# Recognition of a Myxococcus N-acetyltransferase by a nanobody

A surface that mixes hydrocarbon with charge poses a double problem: a binder must cover the nonpolar groups while compensating any polar groups it takes out of water. This site on an N-acetyltransferase from Myxococcus presented such a mixture, with aliphatic side chains on a helix and adjoining strands lying among glutamate, lysine and arginine residues.

Target sequence: MMRPAEERDAPALARIYNQAMKPGIYAVPVNKPVTAEDRVAWLKRFQPPFGAWVYETPSGDVQGWCSLIPFAVRPSYPGIAEISAYVDETHRASGIGGLLLACLVSEARKRGLRSLVSLAFEKNVVSISGCLQAGFRPMALLPDVATFGDHFETVAWIQKDLLEEDPPALRHLLEKGSSSRGGAR

Starting nanobody (VHH): QVQLQESGGGLVQAGGSLRLSCAASGRTNDIFITGWFRQAPGKEREFVAAVLWGGSVTYYADSVKGRFTISRDNAKNTVFLQMNSLKPEDTAVYYCAGGNNLDEVPRPESYDYWGKGTQVTVSS

In silico complex, binder last:
């Protein structure tokens, strides 16, 4: 079940983000772990059209989260947002990543955005694959821009035009989300 | 629409080398992965190698590891296959392919665009 993130989710937001810092998975740079207090402060900074959402089980277990954040420091880019999405490491390959992306596309459209950007390490093949299946397309490579230990890594800029027709796999998830609370899938 | 054009095929003695090129034109941002497949007469098309758009992530079939190197020149929208230590069993038509499905890289179904192929013949 997707819902807006709340301050009570901050421990899960931090836990799942910190799992992504592992050096071998190329999801986020290795850095000092974030705290639940950091995530409370982070949640307070969201202004429309930006936001964060969690995937919560019926038992209240948060197993993933996603966000729409400003793409650049300039406030004049109101039609575009950068995405992030993270799945608890014990639940990866369970379809949650697709649900997070579907949520982002749905919420972005409700908020009048026209484009979404993912900035991913090029070696993060799992994240890039999910985005490509959701209709993101390559725009640019940013060579040697991200710090990673004692060297730099290349970031892929991949972007989805929200006005284009969605790929079948994403369209299926969006249709299930609009009608699927009561049924087995 | 993307067009893929192979070049560089030909006849070579066993132990020799060839370099294949695959030039992409049209809407090249429709492609995140570029691969090479080959097909010998009477055999199924088989995966050879692939490279992601950034050039640093590569995939190889076990039969070619250590002998073939795939690379990419993004300035020219061109992917290369350097084939060294060629064997008669490498004889095939080599096809360039492009697509966006990274889940099953060795499968031809993961690729939306295909070139016409270039013949490689390795004599013993």
């Amino acid at each position: 079940m997707m819902r807006p993130a709340e301050e009570r989710d901050a421990p899960a937001l931090a836990r799942i983000y910190n799992q992504a810092m592992k050096p071998g998975i190329y999801a986020v740079p290795v850095n000092k772990p974030v705290t639940a207090e950091d995530r409370v402060a982070w949640l307070k900074r969201f202004q429309p059209p930006f936001g964060a959402w969690v995937y919560e089980t019926p038992s209240g277990d948060v197993q993933g989260w996603c966000s729409l954040i400003p793409f650049a420091v300039r406030p004049s880019y109101p039609g575009i947002a950068e995405i992030s999405a993270y799945v608890d490491e014990t639940h990866r390959a369970s379809g949650i990543g697709g649900l997070l992306l579907a949520c982002l596309v749905s919420e972005a459209r409700k908020r009048g955005l026209r484009s979404l950007v993912s900035l991913a390490f090029e070696k993060n093949v799992v994240s890039i694959s999910g985005c490509l299946q959701a209709g993101f397309r390559p725009m640019a490579l940013l060579p040697d821009v991200a710090t990673f230990g004692d060297h730099f890594e290349t970031v892929a800029w991949i972007q989805k035009d929200l006005l284009e027709e969605d790929p079948p796999a994403l369209r299926h998830l969006l249709e299930k989300g609009s009608s699927s609370r009561g049924g087995a899938r | 629409q993307v067009q893929l054009q192979e070049s560089g095929g030909g006849l070579v003695q066993a132990g020799g080398s060839l370099r294949l090129s695959c030039a992409a034109s049209g809407r090249t941002n429709d492609i995140f992965i570029t691969g090479w497949f080959r097909q010998a007469p009477g055999k199924e098309r088989e995966f050879v190698a692939a490279v992601l758009w950034g050039g640093s992530v590569t995939y190889y079939a076990d039969s070619v590891k250590g002998r073939f190197t795939i690379s990419r020149d993004n300035a020219k929208n061109t992917v290369f296959l350097q084939m060294n230590s060629l064997k008669p069993e490498d004889t095939a038509v080599y096809y360039c392919a492009g697509g966006n499905n990274l889940d099953e890289v060795p499968r031809p179904e993961s690729y939306d665009y295909w070139g016409k192929g270039t013949q490689v013949t390795v004599s013993s």

All structures and binding outcomes here came from computation, and none was measured. Numbering is sequential along each chain and follows no antibody scheme. Each round introduced script-chosen mutations into the parent sequence, meaning the best nanobody so far.

## Round 1

In CDR1, Asn29 was changed to Lys and Phe32 to Tyr. Asn29 had grazed target Arg137, Pro138 and Met139, while Phe32 lay against target Ile128, Leu132 and Pro138.

Predicted binding improved greatly, and the variant became the parent sequence. Tyr32 kept the ring's contacts, and Lys29 settled against Arg137, plausibly through its methylene groups. Either mutation could have supplied the gain.

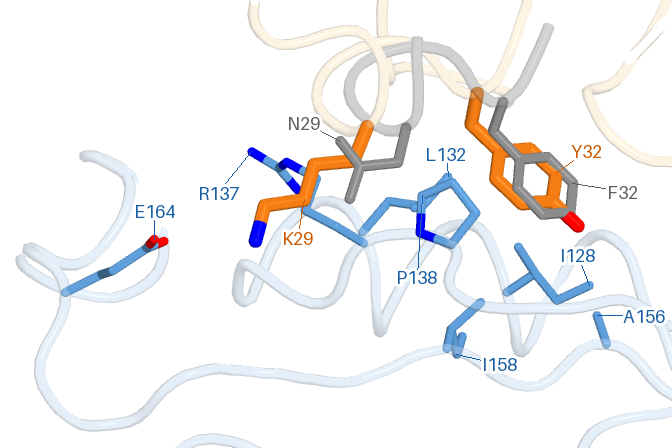
Phe32 to Tyr and Asn29 to Lys near target Leu132, Arg137 and Pro138, with old side chains gray, new ones orange and target residues blue. Each close-up shows one of several predicted models, with close polar atoms joined by dashes; the text follows the consensus of the predictions, so the two can differ.

## Round 2

Three mutations came together: Arg27 to Tyr, Tyr32 to Leu and Asp103 to Glu. Arg27 had formed a salt bridge with target Glu164, Tyr32 covered the target patch around Leu132, and Asp103 hydrogen-bonded to target Ser129 and Gln133.

The calculation strongly disfavored the set, which was discarded. No reliable binding geometry emerged, although losing both an ion pair and a broad ring contact may have been costly.

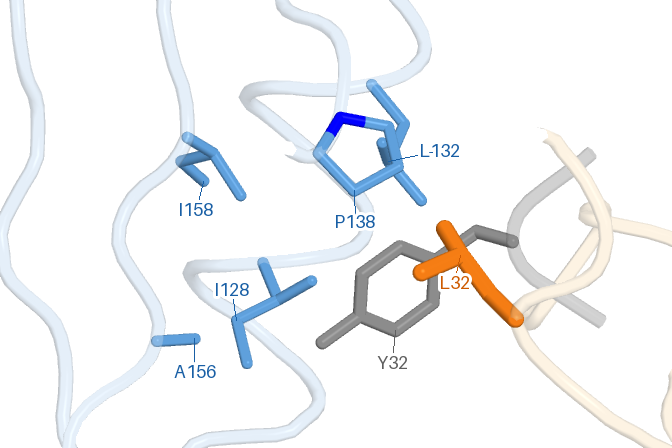
Tyr32 to Leu beside target Ile128, Leu132 and Pro138.

## Round 3

Ser56 to Ala accompanied Asp103 to Gln and Glu104 to Asp. Ser56 had hydrogen-bonded to target Glu122, and Asp103 to target Ser129 and Gln133; Glu104 had no persistent partner.

Predicted binding improved, and all three were retained. Ala56 rested on Glu122, Gln103 only brushed its neighbors, and Asp104 remained unengaged, while binder Val57 gained contact with target Val125. The lost hydrogen bonds may have been worth little, since water competes well for exposed polar groups.

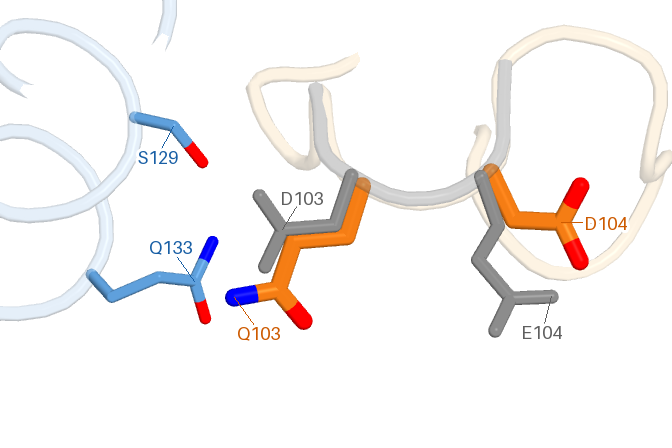
Asp103 to Gln and Glu104 to Asp, with target Ser129 and Gln133.

## Round 4

Leu102 to Val shortened a CDR3 side chain that lay across Val125, Ser129 and Leu132 of the target helix.

The mutation reduced predicted binding and was dropped. Val102 kept Ser129 and Leu132 but lost Val125, although binder Gln103 gained a hydrogen bond to Ser129. Valine was probably too short to span these helical turns.

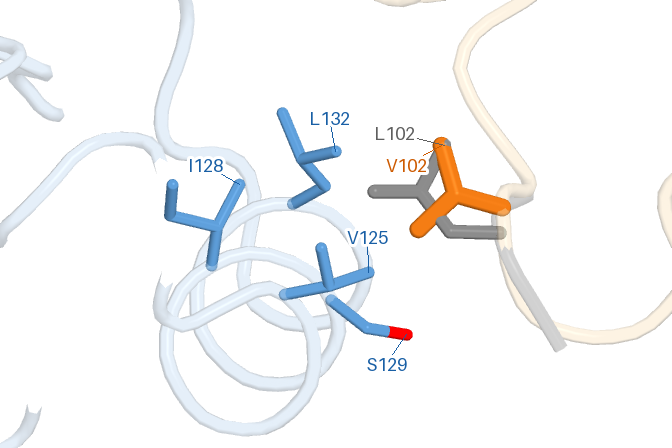
Leu102 to Val beside target Val125, Ser129 and Leu132.

## Round 5

Ala56 to Lys replaced the CDR2 methyl group resting on target Glu122.

The variant was disfavored by the calculation, so alanine stayed. Lys56 hydrogen-bonded to target Thr154 instead of pairing with the glutamate. Binder Val57 and Leu102 gained contacts, but binder Leu52, Trp53 and Val57 lost target Val125, Met139 and Lys123, respectively. The long side chain apparently disturbed the seating of the loop.

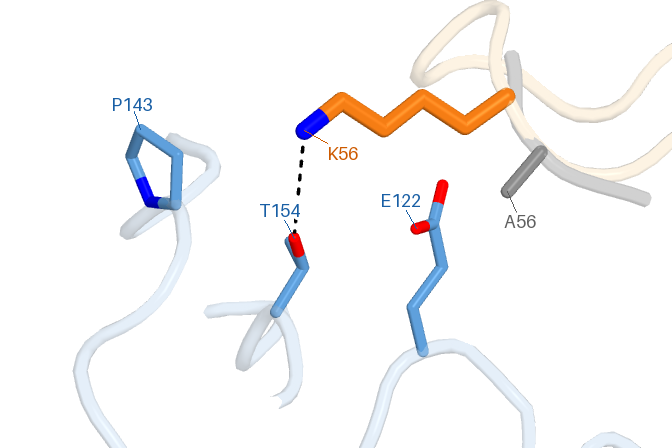
Ala56 to Lys near target Glu122 and Thr154.

## Round 6

Tyr32 to Ile was paired with Gln103 to Asn. The ring had covered target Ile128, Leu132 and Pro138, whereas the glutamine scarcely reached target Ser129 and Gln133.

Predicted binding fell sharply, and the parent sequence stood. Asn103 hydrogen-bonded to both neighbors, but Ile32 missed Ile128. Binder Arg27, Lys29 and Asp30 also lost their contacts at target Glu164 and Arg137, suggesting that the ring had helped position CDR1.

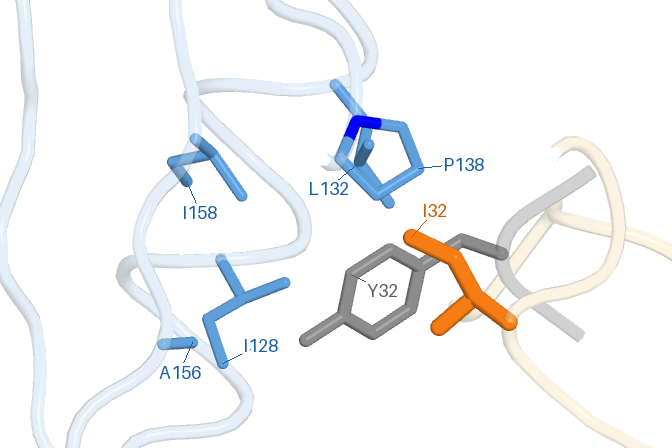
Tyr32 to Ile with target Ile128, Leu132 and Pro138.

## Round 7

The mutations were Ile31 to His, Leu52 to Ile and Trp53 to Leu. Ile31 had skimmed target Pro138, Leu52 touched target Val125, and Trp53 lay along the target strand from Pro138 to Leu141.

This combination was heavily disfavored by the calculation and set aside. The complex could not be modelled with confidence. Leucine probably could not replace the indole's broad surface, though the other mutations may have contributed.

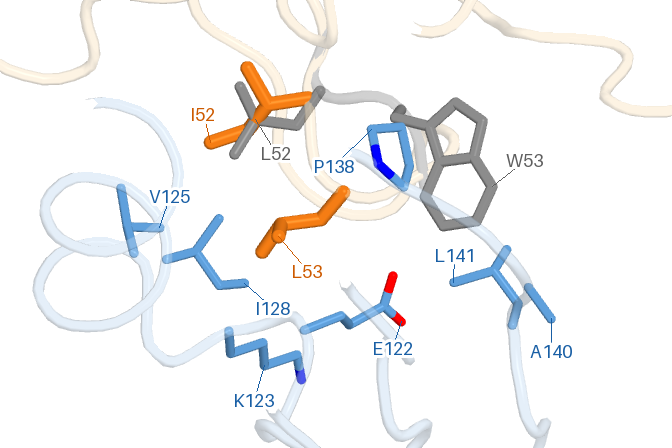
Trp53 to Leu and Leu52 to Ile, overlaid on the parent's pose near target Val125, Pro138 and Leu141.

## Round 8

Asn101 to Ser and Leu102 to Phe altered CDR3. Asn101 had marginal contact with target Gln133, and Leu102 spanned target Val125, Ser129 and Leu132.

A large reduction in predicted binding followed, and neither was kept. Ser101 remained peripheral, while Phe102 preserved leucine's contacts and added target Ile128. The contacts alone did not explain the loss.

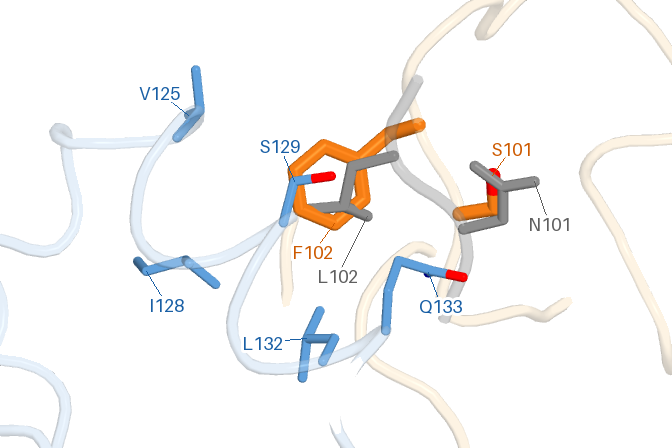
Leu102 to Phe and Asn101 to Ser beside target Val125, Ile128, Leu132 and Gln133.

## Round 9

Asp30 to Ile was combined with Asn101 to Lys. The aspartate had formed a salt bridge with target Arg137, and the asparagine grazed target Gln133.

Predicted binding was much reduced, leaving the parent sequence in place. No dependable pose was found. Removing a carboxylate and adding a cation may have made the approach to Arg137 less favorable.

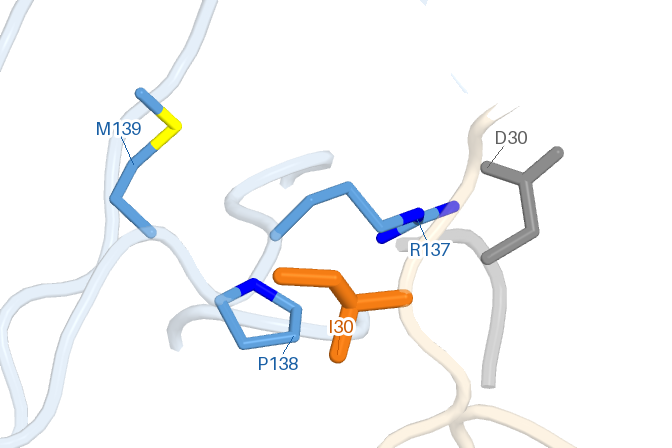
Asp30 to Ile, overlaid on the parent's pose near target Arg137.

## Round 10

This round combined Lys29 to Asn, Asp30 to Leu and Gln103 to Asp. Lys29 and Asp30 had both engaged target Arg137, while Gln103 lightly touched target Ser129 and Gln133.

The calculation disfavored the variant, and it was not adopted. Asn29 lay against target Pro138 and Asp103 hydrogen-bonded to Ser129, but Leu30 hardly reached Arg137. The missing salt bridge was again a plausible cost.

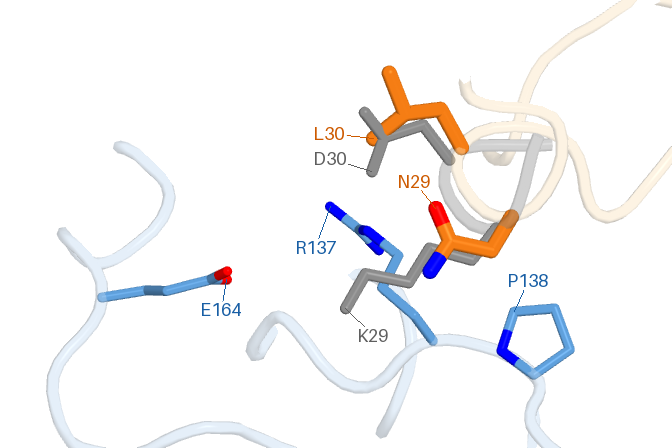
Lys29 to Asn and Asp30 to Leu with target Arg137, Pro138 and Glu164.

## Round 11

Asn100 to Leu replaced a CDR3 amide that had rested against target Leu132.

The mutation was favored by the calculation and entered the parent sequence. Leu100 lay against target Arg137 instead. Arginine offers a hydrocarbon stem as well as a charge, and leucine may have covered it without the cost of desolvating an amide.

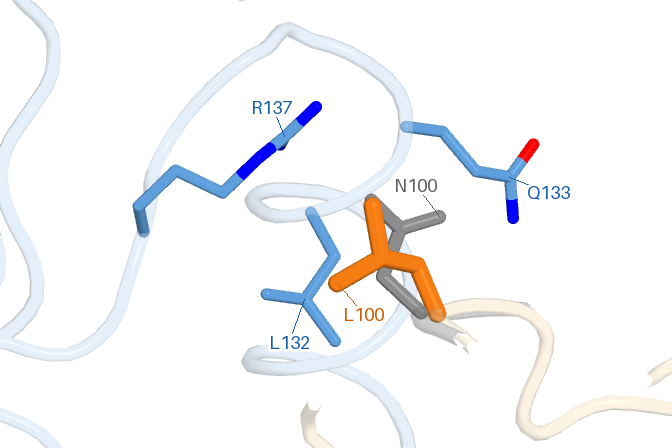
Asn100 to Leu near target Leu132, Gln133 and Arg137.

## Round 12

Leu102 to Trp enlarged the side chain contacting target Val125, Ser129 and Leu132.

Predicted binding dropped steeply, so leucine remained. Trp102 reached target Val126 and hydrogen-bonded to Ser129 but left Leu132. CDR2 gained contacts, including backbone hydrogen bonds to target Glu122, yet binder Tyr32 lost target Pro138 and binder Val57 lost Val125. The bulky indole probably shifted the nanobody on the site.

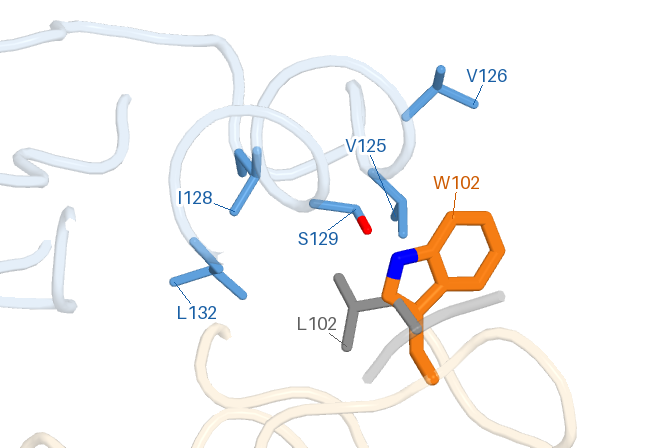
Leu102 to Trp beside target Val125, Val126, Ser129 and Leu132.

## Round 13

Arg27 to Lys came with Tyr59 to Leu. Arg27 had paired with target Glu164, while Tyr59 only just reached target Val125.

The pair was strongly disfavored by the calculation and discarded. With no trustworthy pose, the cause remained uncertain: lysine may not have reproduced the guanidinium geometry, or Tyr59 may have supported CDR2.

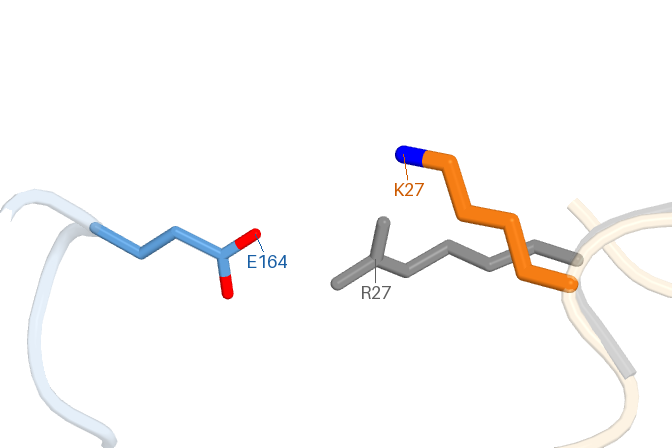
Arg27 to Lys, overlaid on the parent's pose near target Glu164.

## Round 14

Tyr32 to Asn, Leu100 to Gln and Leu102 to Phe were made together. On the target, Tyr32 had covered Ile128, Leu132 and Pro138, Leu100 touched Arg137, and Leu102 lay along the helix.

Predicted binding was greatly reduced, and none was carried forward. The nanobody could not be placed reliably. Exchanging two largely nonpolar side chains for amides probably weakened packing, and Phe102 may also have fitted poorly.

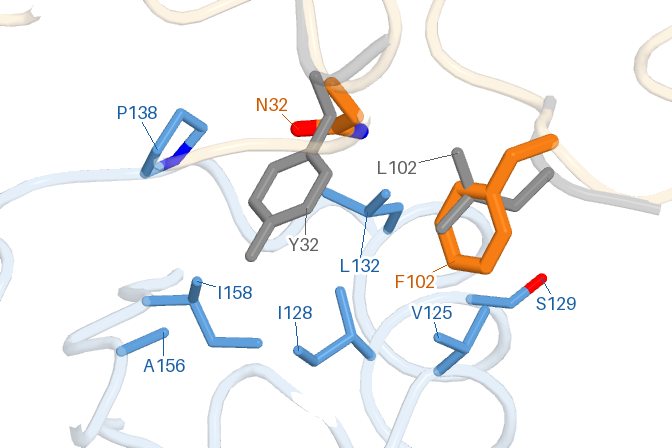
Leu102 to Phe and Tyr32 to Asn, overlaid on the parent's pose near target Val125, Ile128, Leu132 and Pro138.

## Round 15

CDR2 received Leu52 to Thr, Ala56 to Val and Tyr59 to Ile. Leu52 had rested on target Val125, which Tyr59 brushed, and Ala56 sat against target Glu122.

The calculation disfavored the set by a wide margin, and the parent sequence was retained. Glu122 gained hydrogen bonds from binder Thr52, Tyr32 and the backbones of Gly54 and Val56. Val56 also reached target Lys123 and Thr154, while Ile59 made no lasting contact. The new bonds may not have repaid the burial of a carboxylate and the loss of leucine's packing.

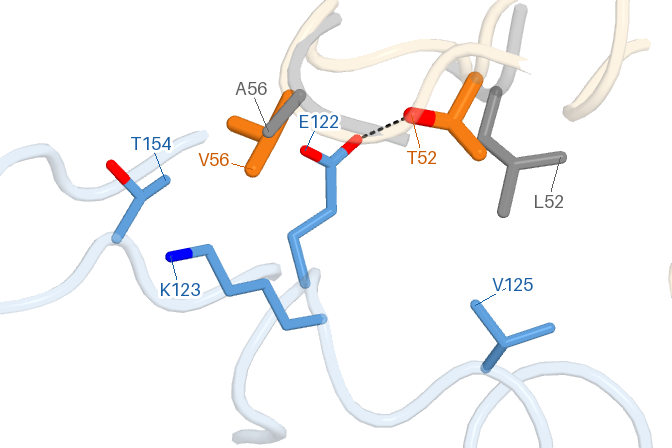
Ala56 to Val and Leu52 to Thr near target Glu122, Lys123, Val125 and Thr154.

## What the site asked of a binder

The best design arose in round 11 and was strongly favored over the start by the calculation, with a confidently modelled interface. It carried Lys29, Tyr32, Ala56, Leu100, Gln103 and Asp104.

Final sequence: QVQLQESGGGLVQAGGSLRLSCAASGRTKDIYITGWFRQAPGKEREFVAAVLWGGAVTYYADSVKGRFTISRDNAKNTVFLQMNSLKPEDTAVYYCAGGLNLQDVPRPESYDYWGKGTQVTVSS

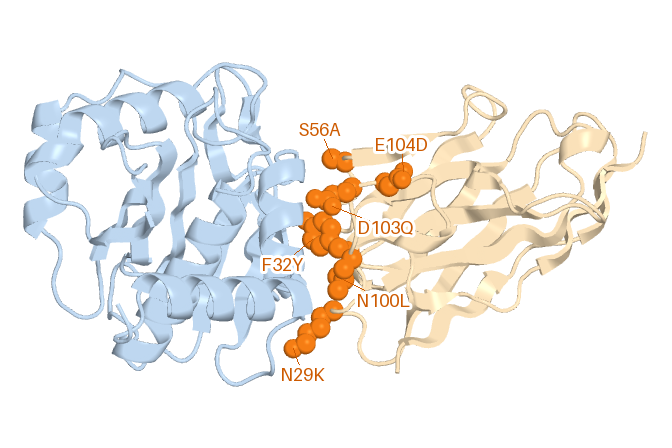
The final complex, with the target pale blue, the binder pale orange and side chains differing from the start as orange spheres.

The predictions favored a closely fitted nonpolar center. Single mutations gave the clearest evidence: leucine over valine or tryptophan at binder position 102 against the target helix, leucine over asparagine at 100 beside target Arg137, and alanine over lysine at 56. Combined mutations suggested, less directly, keeping an aromatic ring at binder position 32, Trp53 along the target strand and Leu52 on target Val125. They also supported the salt bridges from binder Arg27 to target Glu164 and from binder Asp30 to target Arg137.

The calculation tended to disfavor designs that removed those rings or ion pairs, enlarged positions 56 or 102, or put polar groups in place of nonpolar packing. Additional hydrogen bonds repeatedly accompanied reduced predicted binding, so side-chain size and fit appeared the better guide at this site.